# Nanobody substitutions at an acidic helical surface

An acidic protein surface poses a problem of compensation. Its carboxylates are well hydrated, so a binder that covers them must replace the lost water with hydrogen bonds or salt bridges while also fitting the nonpolar side chains between them. The target here, an Fe-S metabolism associated domain-containing protein, presents such a surface: mostly helical, rich in glutamate, and interspersed with leucine and phenylalanine. All structures and binding effects described are computational predictions, with no experimental measurements behind them.

Target sequence: MGDDNLPDTLPETLAEIREDFLELPESERLQLLLEFSNELPAVPEKYDGHPELAERVAECQSPVYIILDIDDDGRVAMHATAPREAPTTRGFASILVQGITGLTPEEMLAIPDDFPQSIGLTRAVSPLRIAGMTGMLIRAKRQVRARLAA

Starting nanobody (VHH): EVQLVESGGGLVQPGGSLRLSCAASGFTFSVYYMSWVRQAPGKGLEWIGRIGLGGKAKYNPSLKSLVTISRDNSKNTLYLQMNSLRAEDTATYYCARPKTPGSPRSEGGIDELGYWGQGTTVTVSS

Residues are numbered sequentially along each chain, without an antibody numbering scheme. Each variant is made from, and compared with, the best design so far, called the incumbent.

## S103→G

If S103→G were made in CDR3, binding to the target would probably be weakened. The serine lies against target E16 and hydrogen-bonds to it, and also makes a backbone hydrogen bond to target D20. The glycine variant cannot be placed reliably on the target. Loss of the hydroxyl and a more flexible loop are both plausible causes, and S103 is retained.

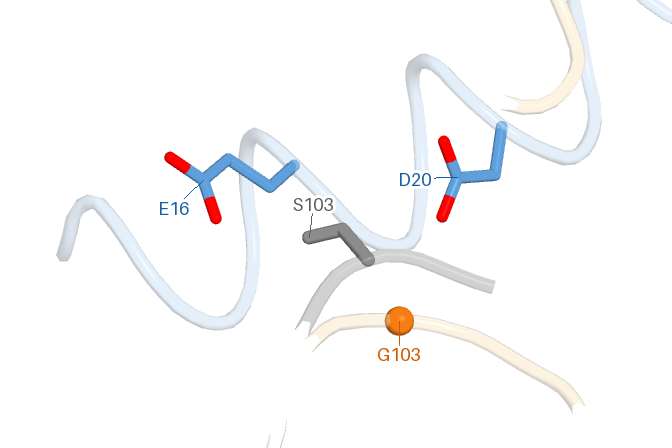
Close-up of S103→G, with the old side chain in gray, the new residue in orange, and target E16 and D20 in blue. Each close-up shows one of several predicted models, with close polar atoms joined by dashes; the text goes by what most predictions agree on, which may be fewer bonds.

## Y32→K

The binder carrying Y32→K in CDR1 is predicted to match the incumbent. A hydrogen bond to target E35 becomes a salt bridge; elsewhere, binder P101 gains contact with target F36 and binder T100 loses target E39. The cost of dehydrating the new ion pair may offset its attraction. Tyrosine stays.

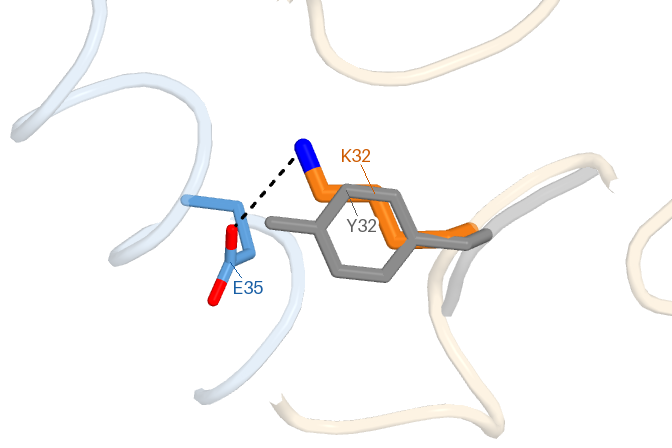
Y32→K beside target E35.

## R105→S

Against this target, the R105→S variant is computed to be a far worse binder than the incumbent. This CDR3 arginine forms a salt bridge with target E39 and rests against target Q98, to which it also hydrogen-bonds. No dependable complex emerges with serine, which is uncharged and probably too short to reach either partner. Arginine is kept.

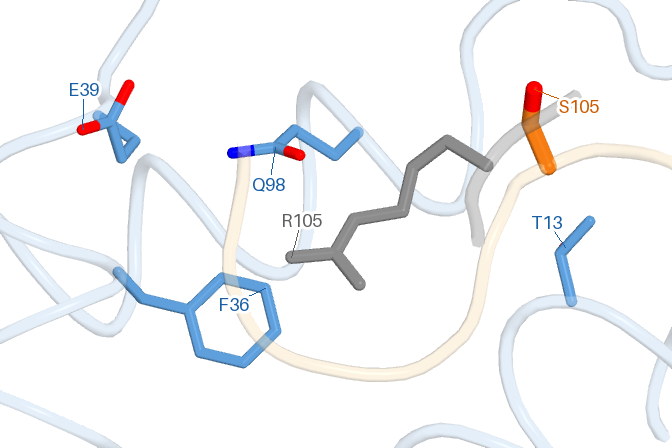
R105→S with target T13, F36, E39 and Q98.

## G54→E/P101→W/R105→Y

Were G54→E/P101→W/R105→Y introduced, binding would probably be severely compromised. In the incumbent, G54 in CDR2 makes a backbone hydrogen bond to target E23, P101 in CDR3 sits against target L32, E35 and E39, and R105 pairs with E39. The variant has no convincing binding geometry and is discarded. Repulsion of the glutamate, crowding by the tryptophan and loss of the arginine's charge could each contribute.

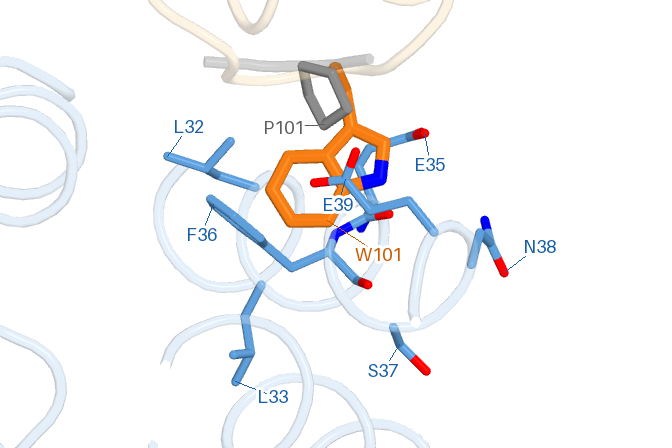
P101→W, with the variant laid onto the earlier design's pose, near target L32, E35, F36 and E39.

## P101→V

The binder carrying P101→V is predicted to outperform the incumbent by a wide margin. Valine keeps proline's contacts with target L32 and E35, adds F36, and exchanges packing against E39 for a backbone hydrogen bond to it. Binder V31 also reaches target L24, while binder S103 loses its backbone bond to target D20.

Two features may explain the gain. The compact, branched side chain suits the nonpolar patch formed by L32 and F36, and replacing proline supplies a backbone NH that can donate to a carboxylate. This variant becomes the incumbent.

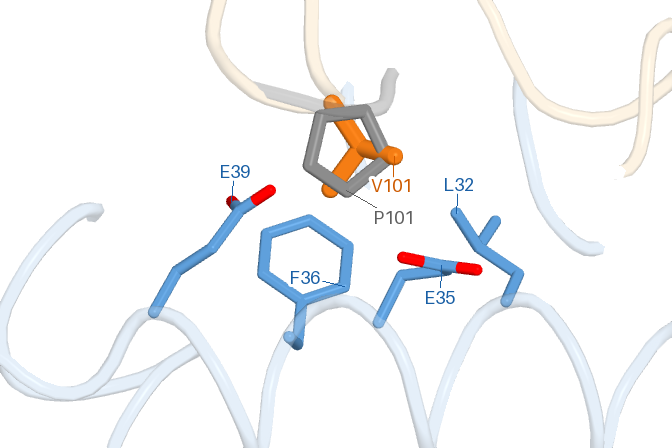
P101→V among target L32, E35, F36 and E39.

## Y32→H

For this target, the Y32→H variant is expected to be about as good a binder as the incumbent. Tyrosine lies against target E35 and hydrogen-bonds to it, whereas the shorter histidine only grazes it. Together with the lysine result, this suggests that the exact interaction with E35 matters little here. Y32 remains.

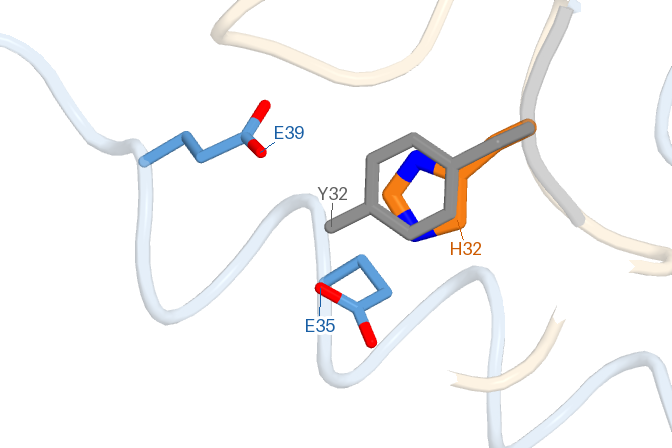
Y32→H near target E35 and E39.

## L53→N

If L53→N were made in CDR2, binding would probably suffer. Leucine contacts target D20 and L24. Asparagine stays against D20 and hydrogen-bonds to its backbone, but no longer engages L24. The added polar bond apparently does not repay the lost contact between the leucines, and L53 is kept.

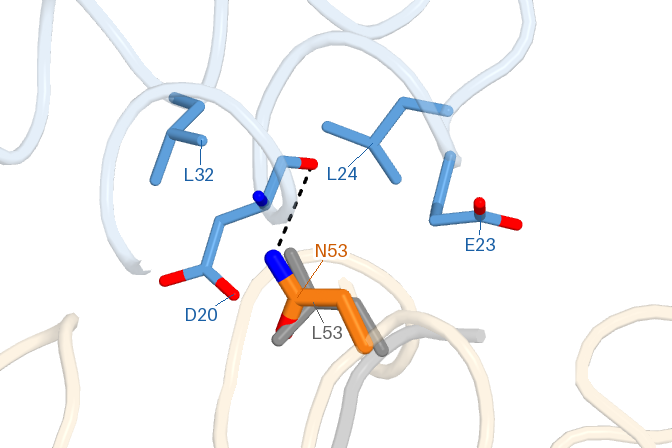
L53→N with target D20, E23, L24 and L32.

## K56→R

With K56→R in CDR2, the binder is modelled as roughly equal to the incumbent. Both side chains form salt bridges with target E19 and E23, and arginine additionally leans on E19. The charge pairing is conserved, and the extra surface contact seems to add little. Lysine stays.

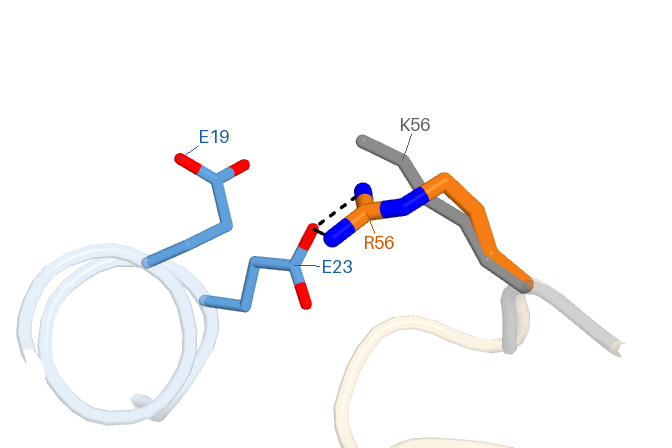
K56→R beside target E19 and E23.

## R105→K

The R105→K variant is predicted to be about as good a binder as the incumbent. With V101 in place, R105 has no persistent target contact, and lysine merely brushes target T13 and Q98. There may be little to lose in this background, or positive charge alone may suffice near the acidic surface; the earlier serine and tyrosine both lack it. R105 is retained.

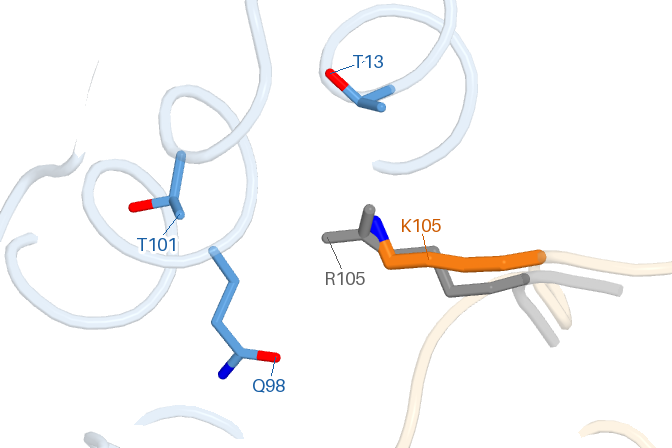
R105→K near target T13, Q98 and T101.

## S30→M/V101→Y/G102→D

If S30→M/V101→Y/G102→D were introduced, binding would probably fall sharply. In the incumbent, S30 hydrogen-bonds to target E28, V101 occupies the nonpolar patch, and G102 lightly contacts target D20. No reliable complex is obtained for the variant, which is dropped. Methionine removes a hydroxyl, tyrosine may overfill the valine's site, and aspartate may be repelled by D20, but these effects cannot be separated.

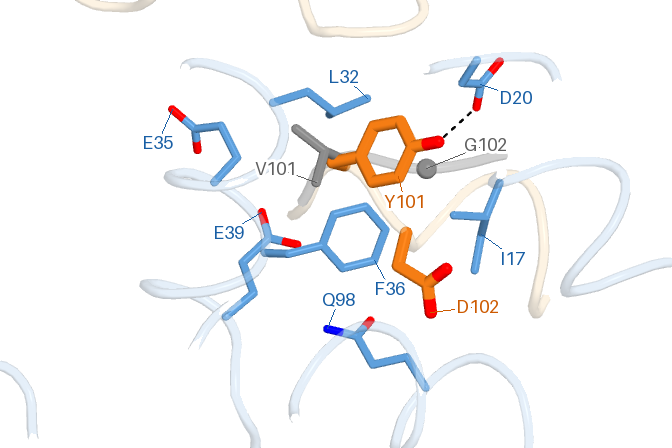
V101→Y/G102→D with target residues including D20, L32, E35, F36 and E39.

## K56→Y/V101→R/G102→R

The binder carrying K56→Y/V101→R/G102→R is predicted to underperform the incumbent. It shifts on the target, and Y56 contacts target E12 and E16 in place of lysine's salt bridges to E19 and E23. Binder R101 pairs with target E35 but leaves the nonpolar patch, while binder R102 lies across target L32 and F36 and pairs with E39.

Elsewhere, binder R50 gains a salt bridge to target E16 and binder L53 a backbone bond to target D20, but CDR1 loses contacts with target L24, E28 and Q31. The new ion pairs appear insufficient to repay what is displaced, and the incumbent stands.

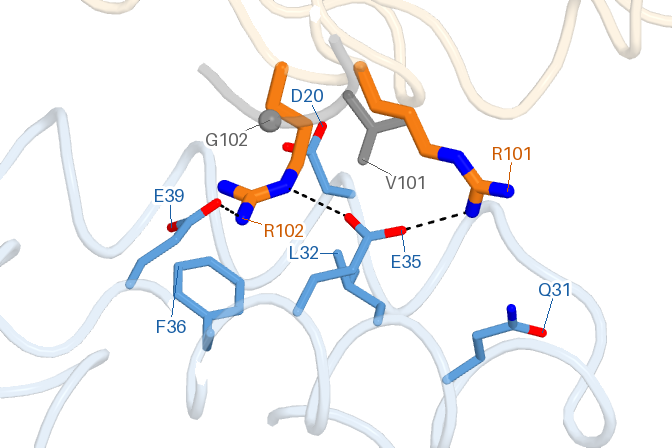
V101→R/G102→R, with the old binder laid onto the new pose, near target L32, E35, F36 and E39.

## T28→I/G52→S/G102→A

Against this target, the T28→I/G52→S/G102→A variant is computed to be a better binder than the incumbent. I28 preserves threonine's contact with target Q31. S52 hydrogen-bonds to target E23, where glycine has no stable partner, and A102 trades a marginal contact with target D20 for packing against F36 and Q98.

Binder L53 adds a backbone bond to E23, and binder R105 now lies along target E16 and pairs with D20. Meanwhile, binder Y33 loses D20, and binder Y32 its packing against target E35. A small hydroxyl and a methyl group plausibly fill gaps without crowding, although no single substitution can be credited. All three are carried forward.

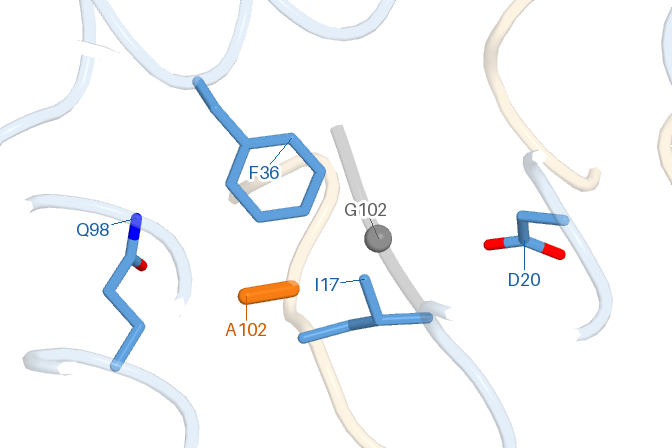
G102→A among target I17, D20, F36 and Q98.

## V31→I/L53→P/A102→P

Were V31→I/L53→P/A102→P made, binding would probably be greatly impaired. The replaced residues all make nonpolar contacts: V31 with target L32, L53 with target L24, and A102 with target F36. The variant's placement is uncertain, and it is rejected. The prolines could distort CDR2 and CDR3 and remove useful backbone donors, while the larger isoleucine could crowd its site.

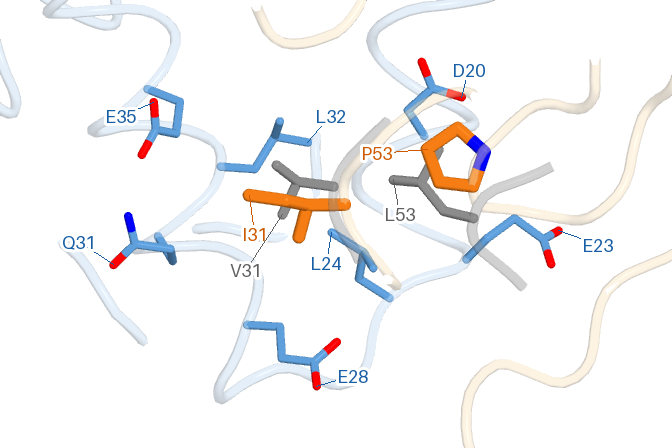
V31→I/L53→P with target residues including D20, E23, L24 and L32.

## G54→N

The binder carrying G54→N is expected to bind less well than the incumbent. Asparagine touches target E23 but loses glycine's backbone hydrogen bond to it, while binder Y32 regains packing against target E35. The lost bond is a likely cause, since it may leave the E23 carboxylate less well satisfied. Glycine is kept.

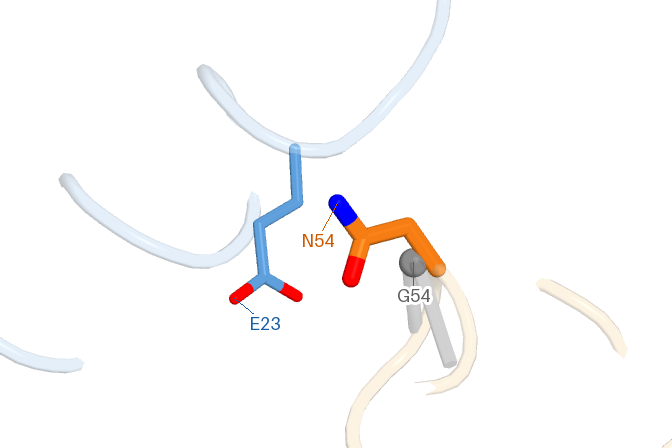
G54→N beside target E23.

## G54→R

The G54→R variant is predicted to be about as good a binder as the incumbent. Arginine preserves the backbone bond to target E23, extends over target E23, L24 and P25, and forms a salt bridge with target E28. Binder T100 gains a hydrogen bond to target Q98, while binder L53 loses its backbone bond to E23.

A side chain thus seems tolerable here when the position's backbone bond survives. The contacts do not explain why so much added interaction brings no gain. G54 stays.

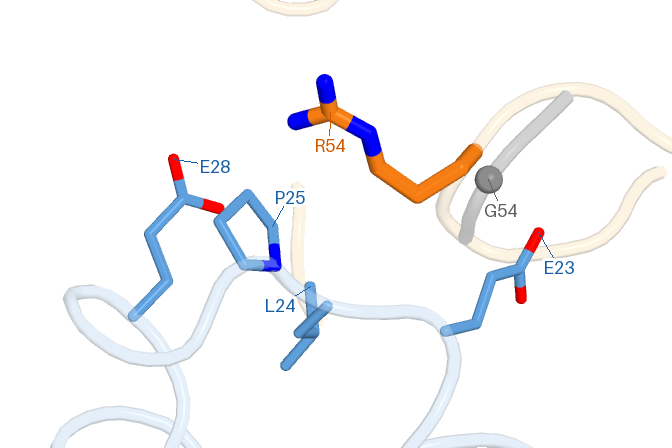
G54→R with target E23, L24, P25 and E28.

## V31→A/L53→K/G54→H

If V31→A/L53→K/G54→H were made, binding would probably be far weaker. No trustworthy arrangement of the complex is found, so only the former contacts offer clues. Alanine may fall short of target L32, lysine puts a charge where leucine meets target L24, and histidine may disturb the backbone bond to target E23. None is adopted.

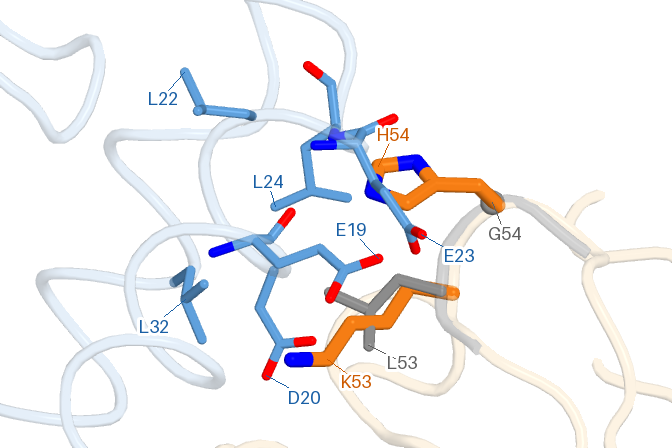
L53→K/G54→H, with the variant laid onto the earlier design's pose, near target D20, E23, L24 and L32.

## The final design and what the target wants

The best design overall carries T28→I/G52→S/P101→V/G102→A. It is predicted to bind far better than the starting nanobody, and its interface is modelled with confidence.

Final sequence: EVQLVESGGGLVQPGGSLRLSCAASGFIFSVYYMSWVRQAPGKGLEWIGRISLGGKAKYNPSLKSLVTISRDNSKNTLYLQMNSLRAEDTATYYCARPKTVASPRSEGGIDELGYWGQGTTVTVSS

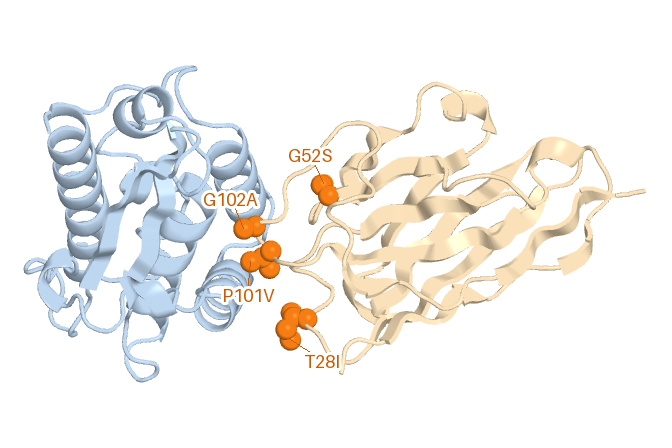
The whole final complex, with the target in pale blue, the binder in pale orange, and side chains that differ from the start as orange spheres.

Despite the target's acidity, the predictions favor compact nonpolar side chains on its hydrophobic residues, with hydrogen bonds to the surrounding carboxylates. Binder V101 has the clearest support, covering target L32 and F36 while its backbone binds E39. Binder A102, V31 and L53 extend this coverage over target F36, L32 and L24, respectively, and binder I28 meets target Q31.

Among polar interactions, the predictions favor engaging target E23 through binder S52 and the backbone at positions 53 and 54. They also favor keeping serine at binder position 103 and a basic residue at 105. Position 32 accepts tyrosine, lysine or histidine, and position 56 accepts lysine or arginine.

They disfavor asparagine at binder positions 53 and 54. Bulky residues at 101, acidic residues at 54 or 102, and prolines at 53 or 102 also look risky, although that evidence comes only from combined substitutions. Extra positive charge brings no predicted gain in these variants, even when it forms new salt bridges.